User: How does a small helical binder hold on to a surface where aromatic rings lie among charged side chains and exposed loop backbone? The target is a bacterial CENP-V/GFA domain-containing protein.

Target: MTMLEGGCACGHVRYRLAAKPMFVHCCHCRECQRQTGSAFVVNGLIESDRVDRLAGETEAVPVPGESGTPQIIHRCRLCKVALWSHYGGRRRLSFVRVGTLDEPAALPPDVHIYTRSRLPWVALPASVPAFEAYYNSKDLWPAESLERRKAIFG

Starting minibinder, 63 residues: QELTPEERREFMKRLMKLYKAAKKKGNKEAMEMAMEFARRLMEGDLDAEELYEMLDQLDMVLR

Expert: It has to cover the rings while giving nearby polar groups partners in exchange for water. The starting design meets the target mainly through its third helix. All structures and outcomes here are computed predictions, with no experimental measurement behind them. Each step mutates the binder and is compared with the baseline, the best design so far.

User: The first step puts serine in place of Asp47 and Asp56, alanine in place of Glu49 and phenylalanine in place of Leu62. Beneficial, detrimental or neutral?

Expert: The aspartates pair with target Lys138 and Arg90 respectively, Glu49 lies against target Arg149 and Phe153, and Leu62 meets target Glu66. The prediction is strongly detrimental, with no reliable placement of the binder. Losing salt bridges may contribute, but no single mutation can be blamed.

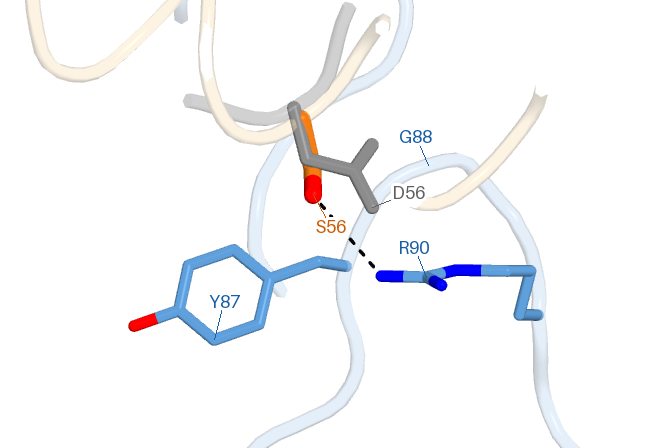
Serine (new, orange) in place of Asp56 (old, gray), with target Tyr87 and Arg90 in blue. Each close-up shows one of several predicted models, with close polar atoms joined by dashes; the text goes by what most predictions agree on, which may be fewer bonds.

User: Does tryptophan in place of Ala48 push affinity up or down?

Expert: Ala48, in the third helix, has no lasting target contact. Predicted affinity goes down, so the starting design stays. The pose is too uncertain to show why.

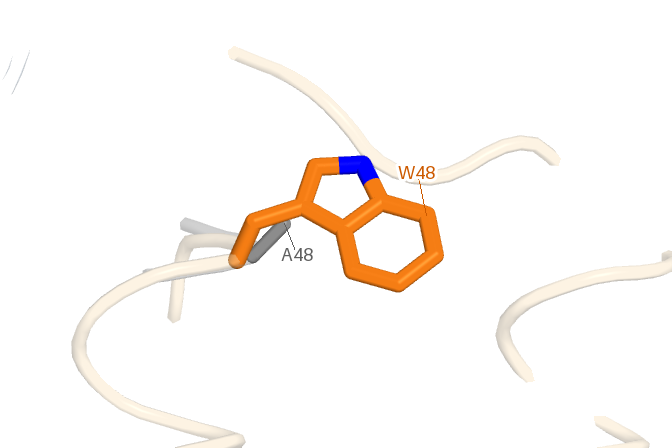
Tryptophan in place of Ala48, with no target residue near enough to draw.

User: Is it harmful or helpful to combine threonine in place of Glu50, tryptophan in place of Gln57, lysine in place of Asp59 and tyrosine in place of Val61?

Expert: Glu50 pairs with target Lys138, Gln57 and Val61 touch target Tyr114, and Asp59 hydrogen-bonds to the target backbone at Glu66 and Ser67. The set is predicted to be very harmful, leaving no trustworthy pose. Lysine cannot accept hydrogen bonds as aspartate does, and the rings may crowd the interface, though neither effect is isolated.

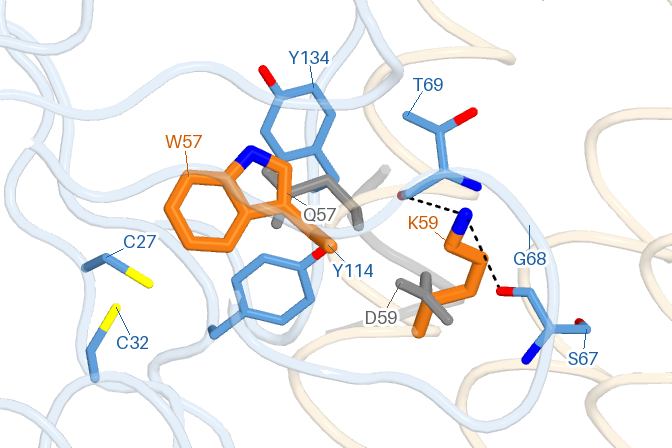
Tryptophan in place of Gln57 and lysine in place of Asp59, with target Ser67, Tyr114 and Tyr134.

User: How does binding compare with alanine in place of Glu29, lysine in place of Glu32, glutamate in place of Met33 and methionine in place of Gln57?

Expert: In the second helix, Glu29 pairs with target Arg116, Glu32 has no regular partner and Met33 grazes target Tyr114. Gln57 rests on target Tyr114 and Tyr134. The variant is predicted to bind more tightly and becomes the baseline.

Glu33 takes over the salt bridge to target Arg116 and hydrogen-bonds to target Tyr114. Ala29 still touches the arginine, and Lys32 stays free. Met57 keeps both tyrosines and adds target Tyr87, although the salt bridges to target Lys138 disappear. A better-placed acid and a flexible nonpolar chain among the rings may share the credit.

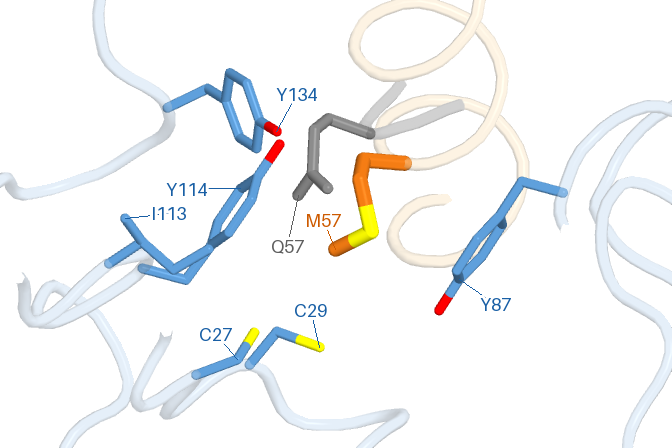
Methionine in place of Gln57, with target Tyr87, Tyr114 and Tyr134.

User: Assume tryptophan in place of Ala48, aspartate in place of Glu50 and alanine in place of Tyr52. Is binding predicted to drop?

Expert: Ala48 still lacks a partner, Glu50 hydrogen-bonds to target Ser137, and Tyr52 lies against target Arg90. No, binding is predicted to rise, and all three carry forward. Trp48 reaches target Phe153, Asp50 keeps the serine bonds while pairing with target Arg149, and Ala52 only brushes target Arg90. Since the same tryptophan fares worse alone in the starting design, it either depends on its surroundings or rides along with the other mutations.

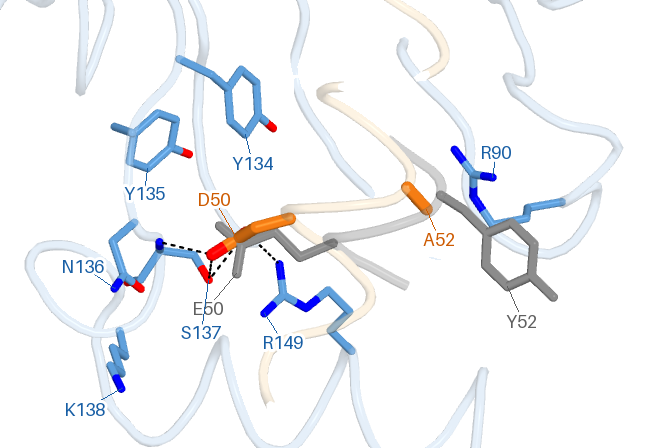
Aspartate in place of Glu50 and alanine in place of Tyr52, with target Arg90, Ser137 and Arg149.

User: If histidine in place of Met60 were the only difference, would binding remain the same?

Expert: Met60, late in the third helix, touches target Glu31, Val63, Pro70 and Gln71. No, binding is expected to decrease. Histidine keeps target Glu31 but trades the others for target Cys32 and Tyr87. A rigid polar ring probably follows this surface less well than methionine.

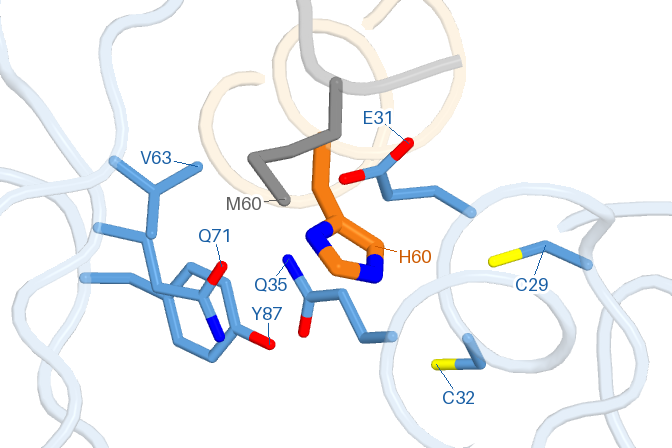
Histidine in place of Met60, with target Glu31, Cys32, Val63 and Tyr87.

User: Which label suits tyrosine in place of Leu18: beneficial, detrimental or neutral?

Expert: Leu18, in the first helix, leans on target Glu66. Detrimental, by a large predicted margin. Tyrosine finds no stable contact, binder Ala21 loses target Glu66, and binder Trp48 loses target Phe153. The larger ring may disturb how the helices sit against the target.

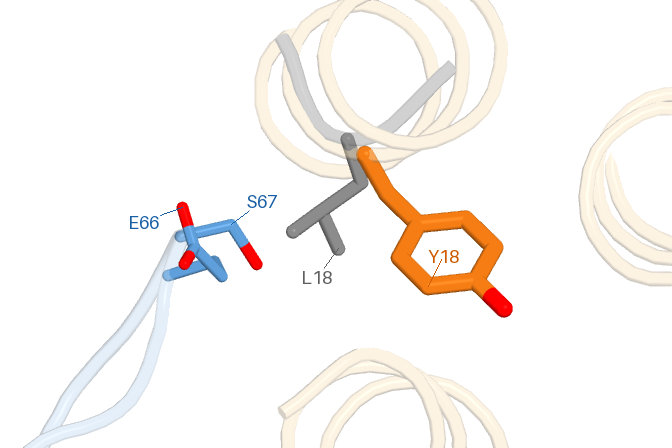
Tyrosine in place of Leu18, with target Glu66 and Ser67.

User: Which way does isoleucine in place of Phe37 move affinity?

Expert: Phe37, in the second helix, has no consistent contact with the target. Computed affinity moves up, making this the baseline. Isoleucine has none either, but binder Val61 regains target Tyr114, while Trp48 and Met57 lose target Phe153 and Cys29 respectively. These contacts do not explain the gain, which may come from packing within the binder.

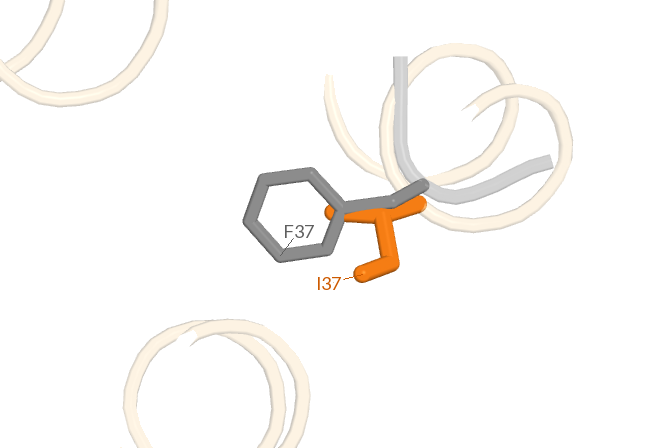
Isoleucine in place of Phe37, with no target residue close enough to show.

User: Does asparagine in place of Asp50 help or harm the complex?

Expert: Asp50, early in the third helix, hydrogen-bonds to target Ser137 and pairs with target Arg149. The mutation is predicted to help and is kept. Asn50 instead hydrogen-bonds to the backbone of target Tyr135 and touches target Asn136. Elsewhere, binder Leu3, Arg14 and Lys17 gain contacts with target Phe153, Thr69 and Ser67 respectively. Unlike a carboxylate, an amide can donate a hydrogen bond, which may suit this stretch of backbone.

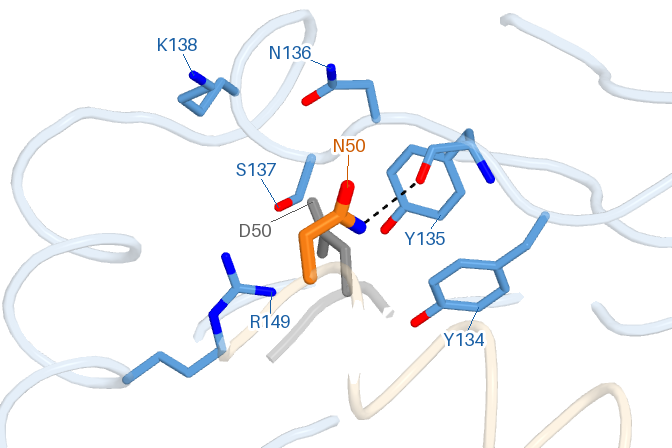
Asparagine in place of Asp50, with target Tyr135, Asn136, Ser137 and Arg149.

User: How does the variant with phenylalanine in place of Glu53 compare with the baseline?

Expert: Glu53, midway along the third helix, hydrogen-bonds to target Tyr134 and forms a salt bridge with target Arg149. Modelled binding is weaker. The ring touches target Leu93, Tyr134, Trp141, Arg149 and Phe153, but this broader packing apparently cannot repay the lost polar bonds.

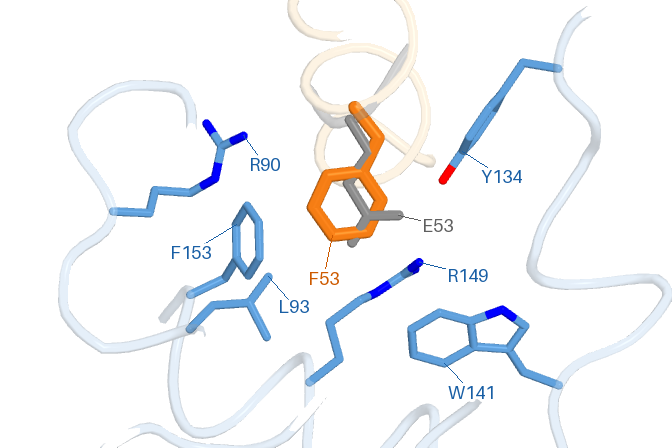
Phenylalanine in place of Glu53, with target Tyr134, Trp141, Arg149 and Phe153.

User: With tryptophan in place of Arg63, does binding drop?

Expert: Arg63, the binder's terminal residue, pairs with target Glu31 and hydrogen-bonds to the backbone of target Pro64. Yes, a drop is predicted. Tryptophan lies against target Arg30, Glu31 and Arg34, hydrogen-bonding to the glutamate. Giving up the charge pair and the backbone bond is the likely cost.

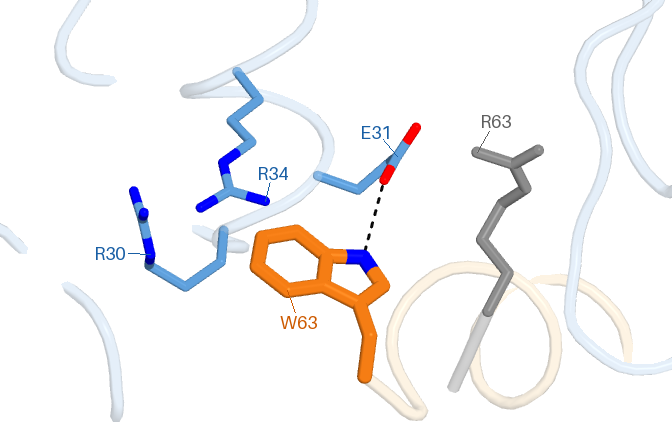
Tryptophan in place of Arg63, with target Arg30, Glu31 and Arg34, and the old binder overlaid on the new pose.

User: Would binding stay level with asparagine in place of Gln1, lysine in place of Met60 and arginine in place of Val61?

Expert: Gln1 skims target Lys150 and Phe153, Met60 sits among target Glu31, Val63, Gln71 and Tyr87, and Val61 covers target Cys29 and Tyr114. No, predicted binding falls sharply, and no dependable pose emerges. Burying charges where nonpolar chains sit could be responsible, though the individual effects are unresolved.

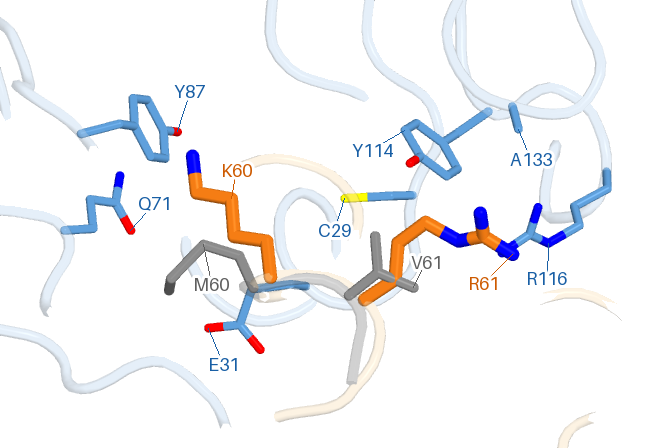
Lysine in place of Met60 and arginine in place of Val61, overlaid on the earlier pose with target Glu31, Tyr87 and Tyr114.

User: Is isoleucine in place of Met54 beneficial, detrimental or neutral?

Expert: Met54, in the third helix, rests against target Tyr134. The prediction is detrimental. Isoleucine keeps that contact, but binder Leu3, Arg14 and Lys17 lose their recent gains, while binder Asp45 and Leu46 meet target Asn136. Branching near the backbone may shift how the binder sits.

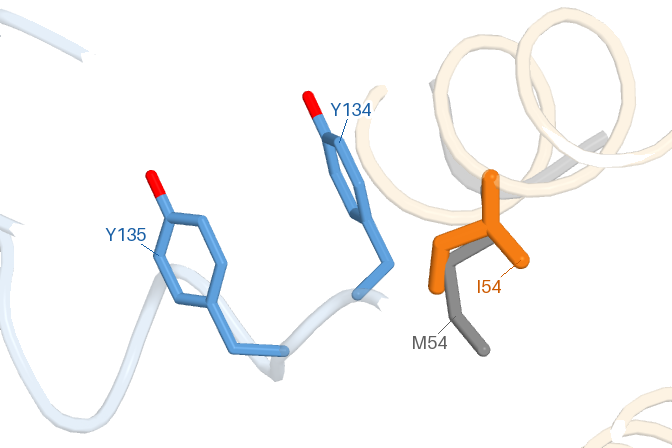
Isoleucine in place of Met54, with target Tyr134 and Tyr135.

User: Does affinity go up or down with arginine in place of Ala30, tyrosine in place of Glu33 and aspartate in place of Glu49?

Expert: Ala30 hardly reaches target Arg116, Glu33 bonds to target Tyr114 and Arg116, and Glu49 spans target Arg149, Lys150 and Phe153. Predicted affinity goes far down. Tyr33 hydrogen-bonds to the backbone of target Ala133 but forfeits the glutamate's bonds, Arg30 makes only glancing contacts, and Asp49 retains just target Arg149. Removing an acid while adding a positive charge near target Arg116 plausibly contributes.

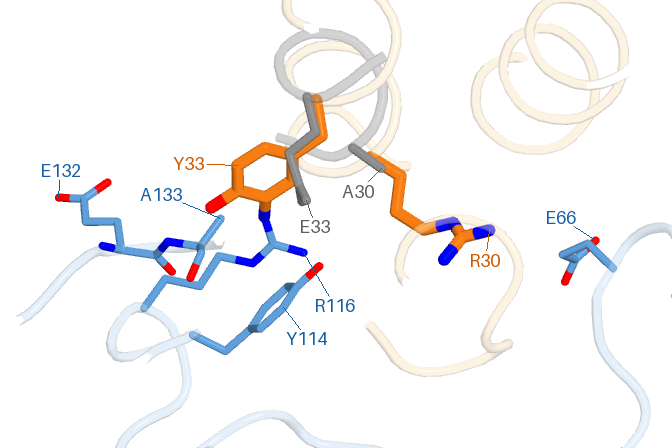
Tyrosine in place of Glu33 and arginine in place of Ala30, with target Tyr114, Arg116 and Ala133.

User: Take histidine in place of Arg14, glutamate in place of Asp47, glutamine in place of Glu53 and glycine in place of Leu58. Harmful or helpful?

Expert: Arg14 touches target Thr69 and sits near the like-charged target Arg90. Asp47 meets target Lys138, Glu53 bonds to target Tyr134 and Arg149, and Leu58 grazes target Tyr114. The combination is computed to be very harmful, with no credible pose. Glutamine cannot keep the salt bridge and glycine may loosen the third helix, but the cause is uncertain.

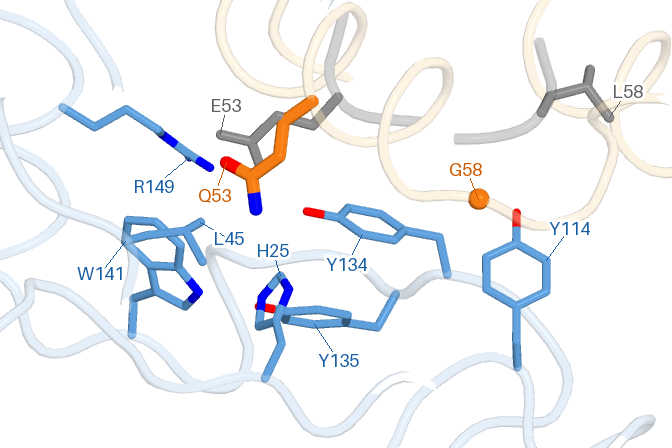
Glutamine in place of Glu53 and glycine in place of Leu58, overlaid on the earlier pose with target Tyr114, Tyr134 and Arg149.

User: How does the design bind with proline in place of Met60?

Expert: Met60 still contacts target Glu31, Val63, Gln71 and Tyr87. The variant is predicted to bind more weakly than the baseline. Proline reaches only target Glu31 and Tyr87, and binder Asp59 loses its backbone-to-backbone hydrogen bond with target Glu66. Proline probably lacks the reach and may distort the helix end.

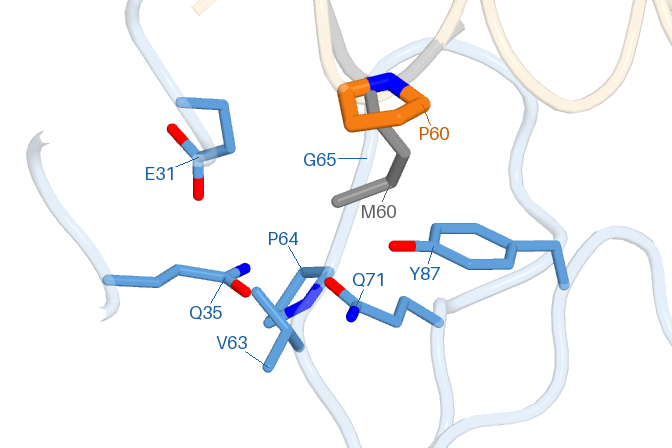
Proline in place of Met60, with target Glu31, Val63, Gln71 and Tyr87.

User: Which design comes out best, and what does this target want?

Expert: The best is the baseline from the step with asparagine in place of Asp50, predicted to bind far better than the start. It carries Ala29, Lys32, Glu33, Ile37, Trp48, Asn50, Ala52 and Met57.

Its sequence: QELTPEERREFMKRLMKLYKAAKKKGNKAAMKEAMEIARRLMEGDLDWENLAEMLDMLDMVLR

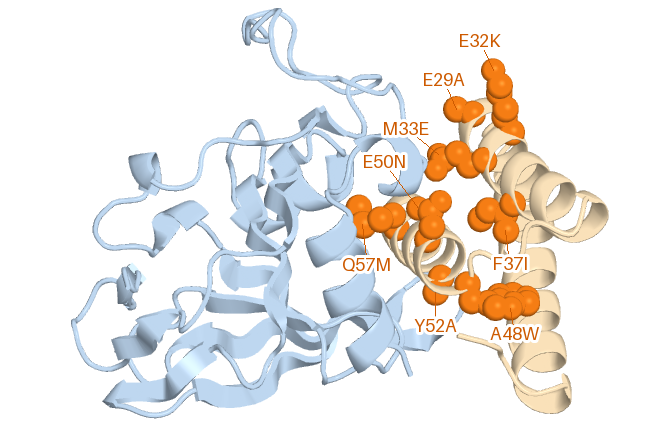
The whole final complex, with the target pale blue, the binder pale orange and side chains that differ from the start as orange spheres.

The predictions favor flexible or modest nonpolar side chains at the center: binder Met54, Met57, Met60 and Val61 over the patch formed by target Tyr87, Tyr114 and Tyr134, and binder Leu18 against the target loop at Glu66. Around these they favor matched polar groups. Binder Glu33, Glu53 and Asp56 pair with target Arg116, Arg149 and Arg90 respectively, binder Arg63 pairs with target Glu31, and binder Asn50 and Asp59 hydrogen-bond to target backbone.

Single mutations support the choices at binder positions 18, 37, 50, 53, 54, 60 and 63, while the rest rely on contacts and combined changes. The predictions argue against trading the salt bridges of Glu53 or Arg63 for aromatic bulk, enlarging Leu18 to tyrosine, or replacing Met54 or Met60 with branched or rigid side chains. Less certainly, they also argue against putting positive charges at binder positions 59 to 61.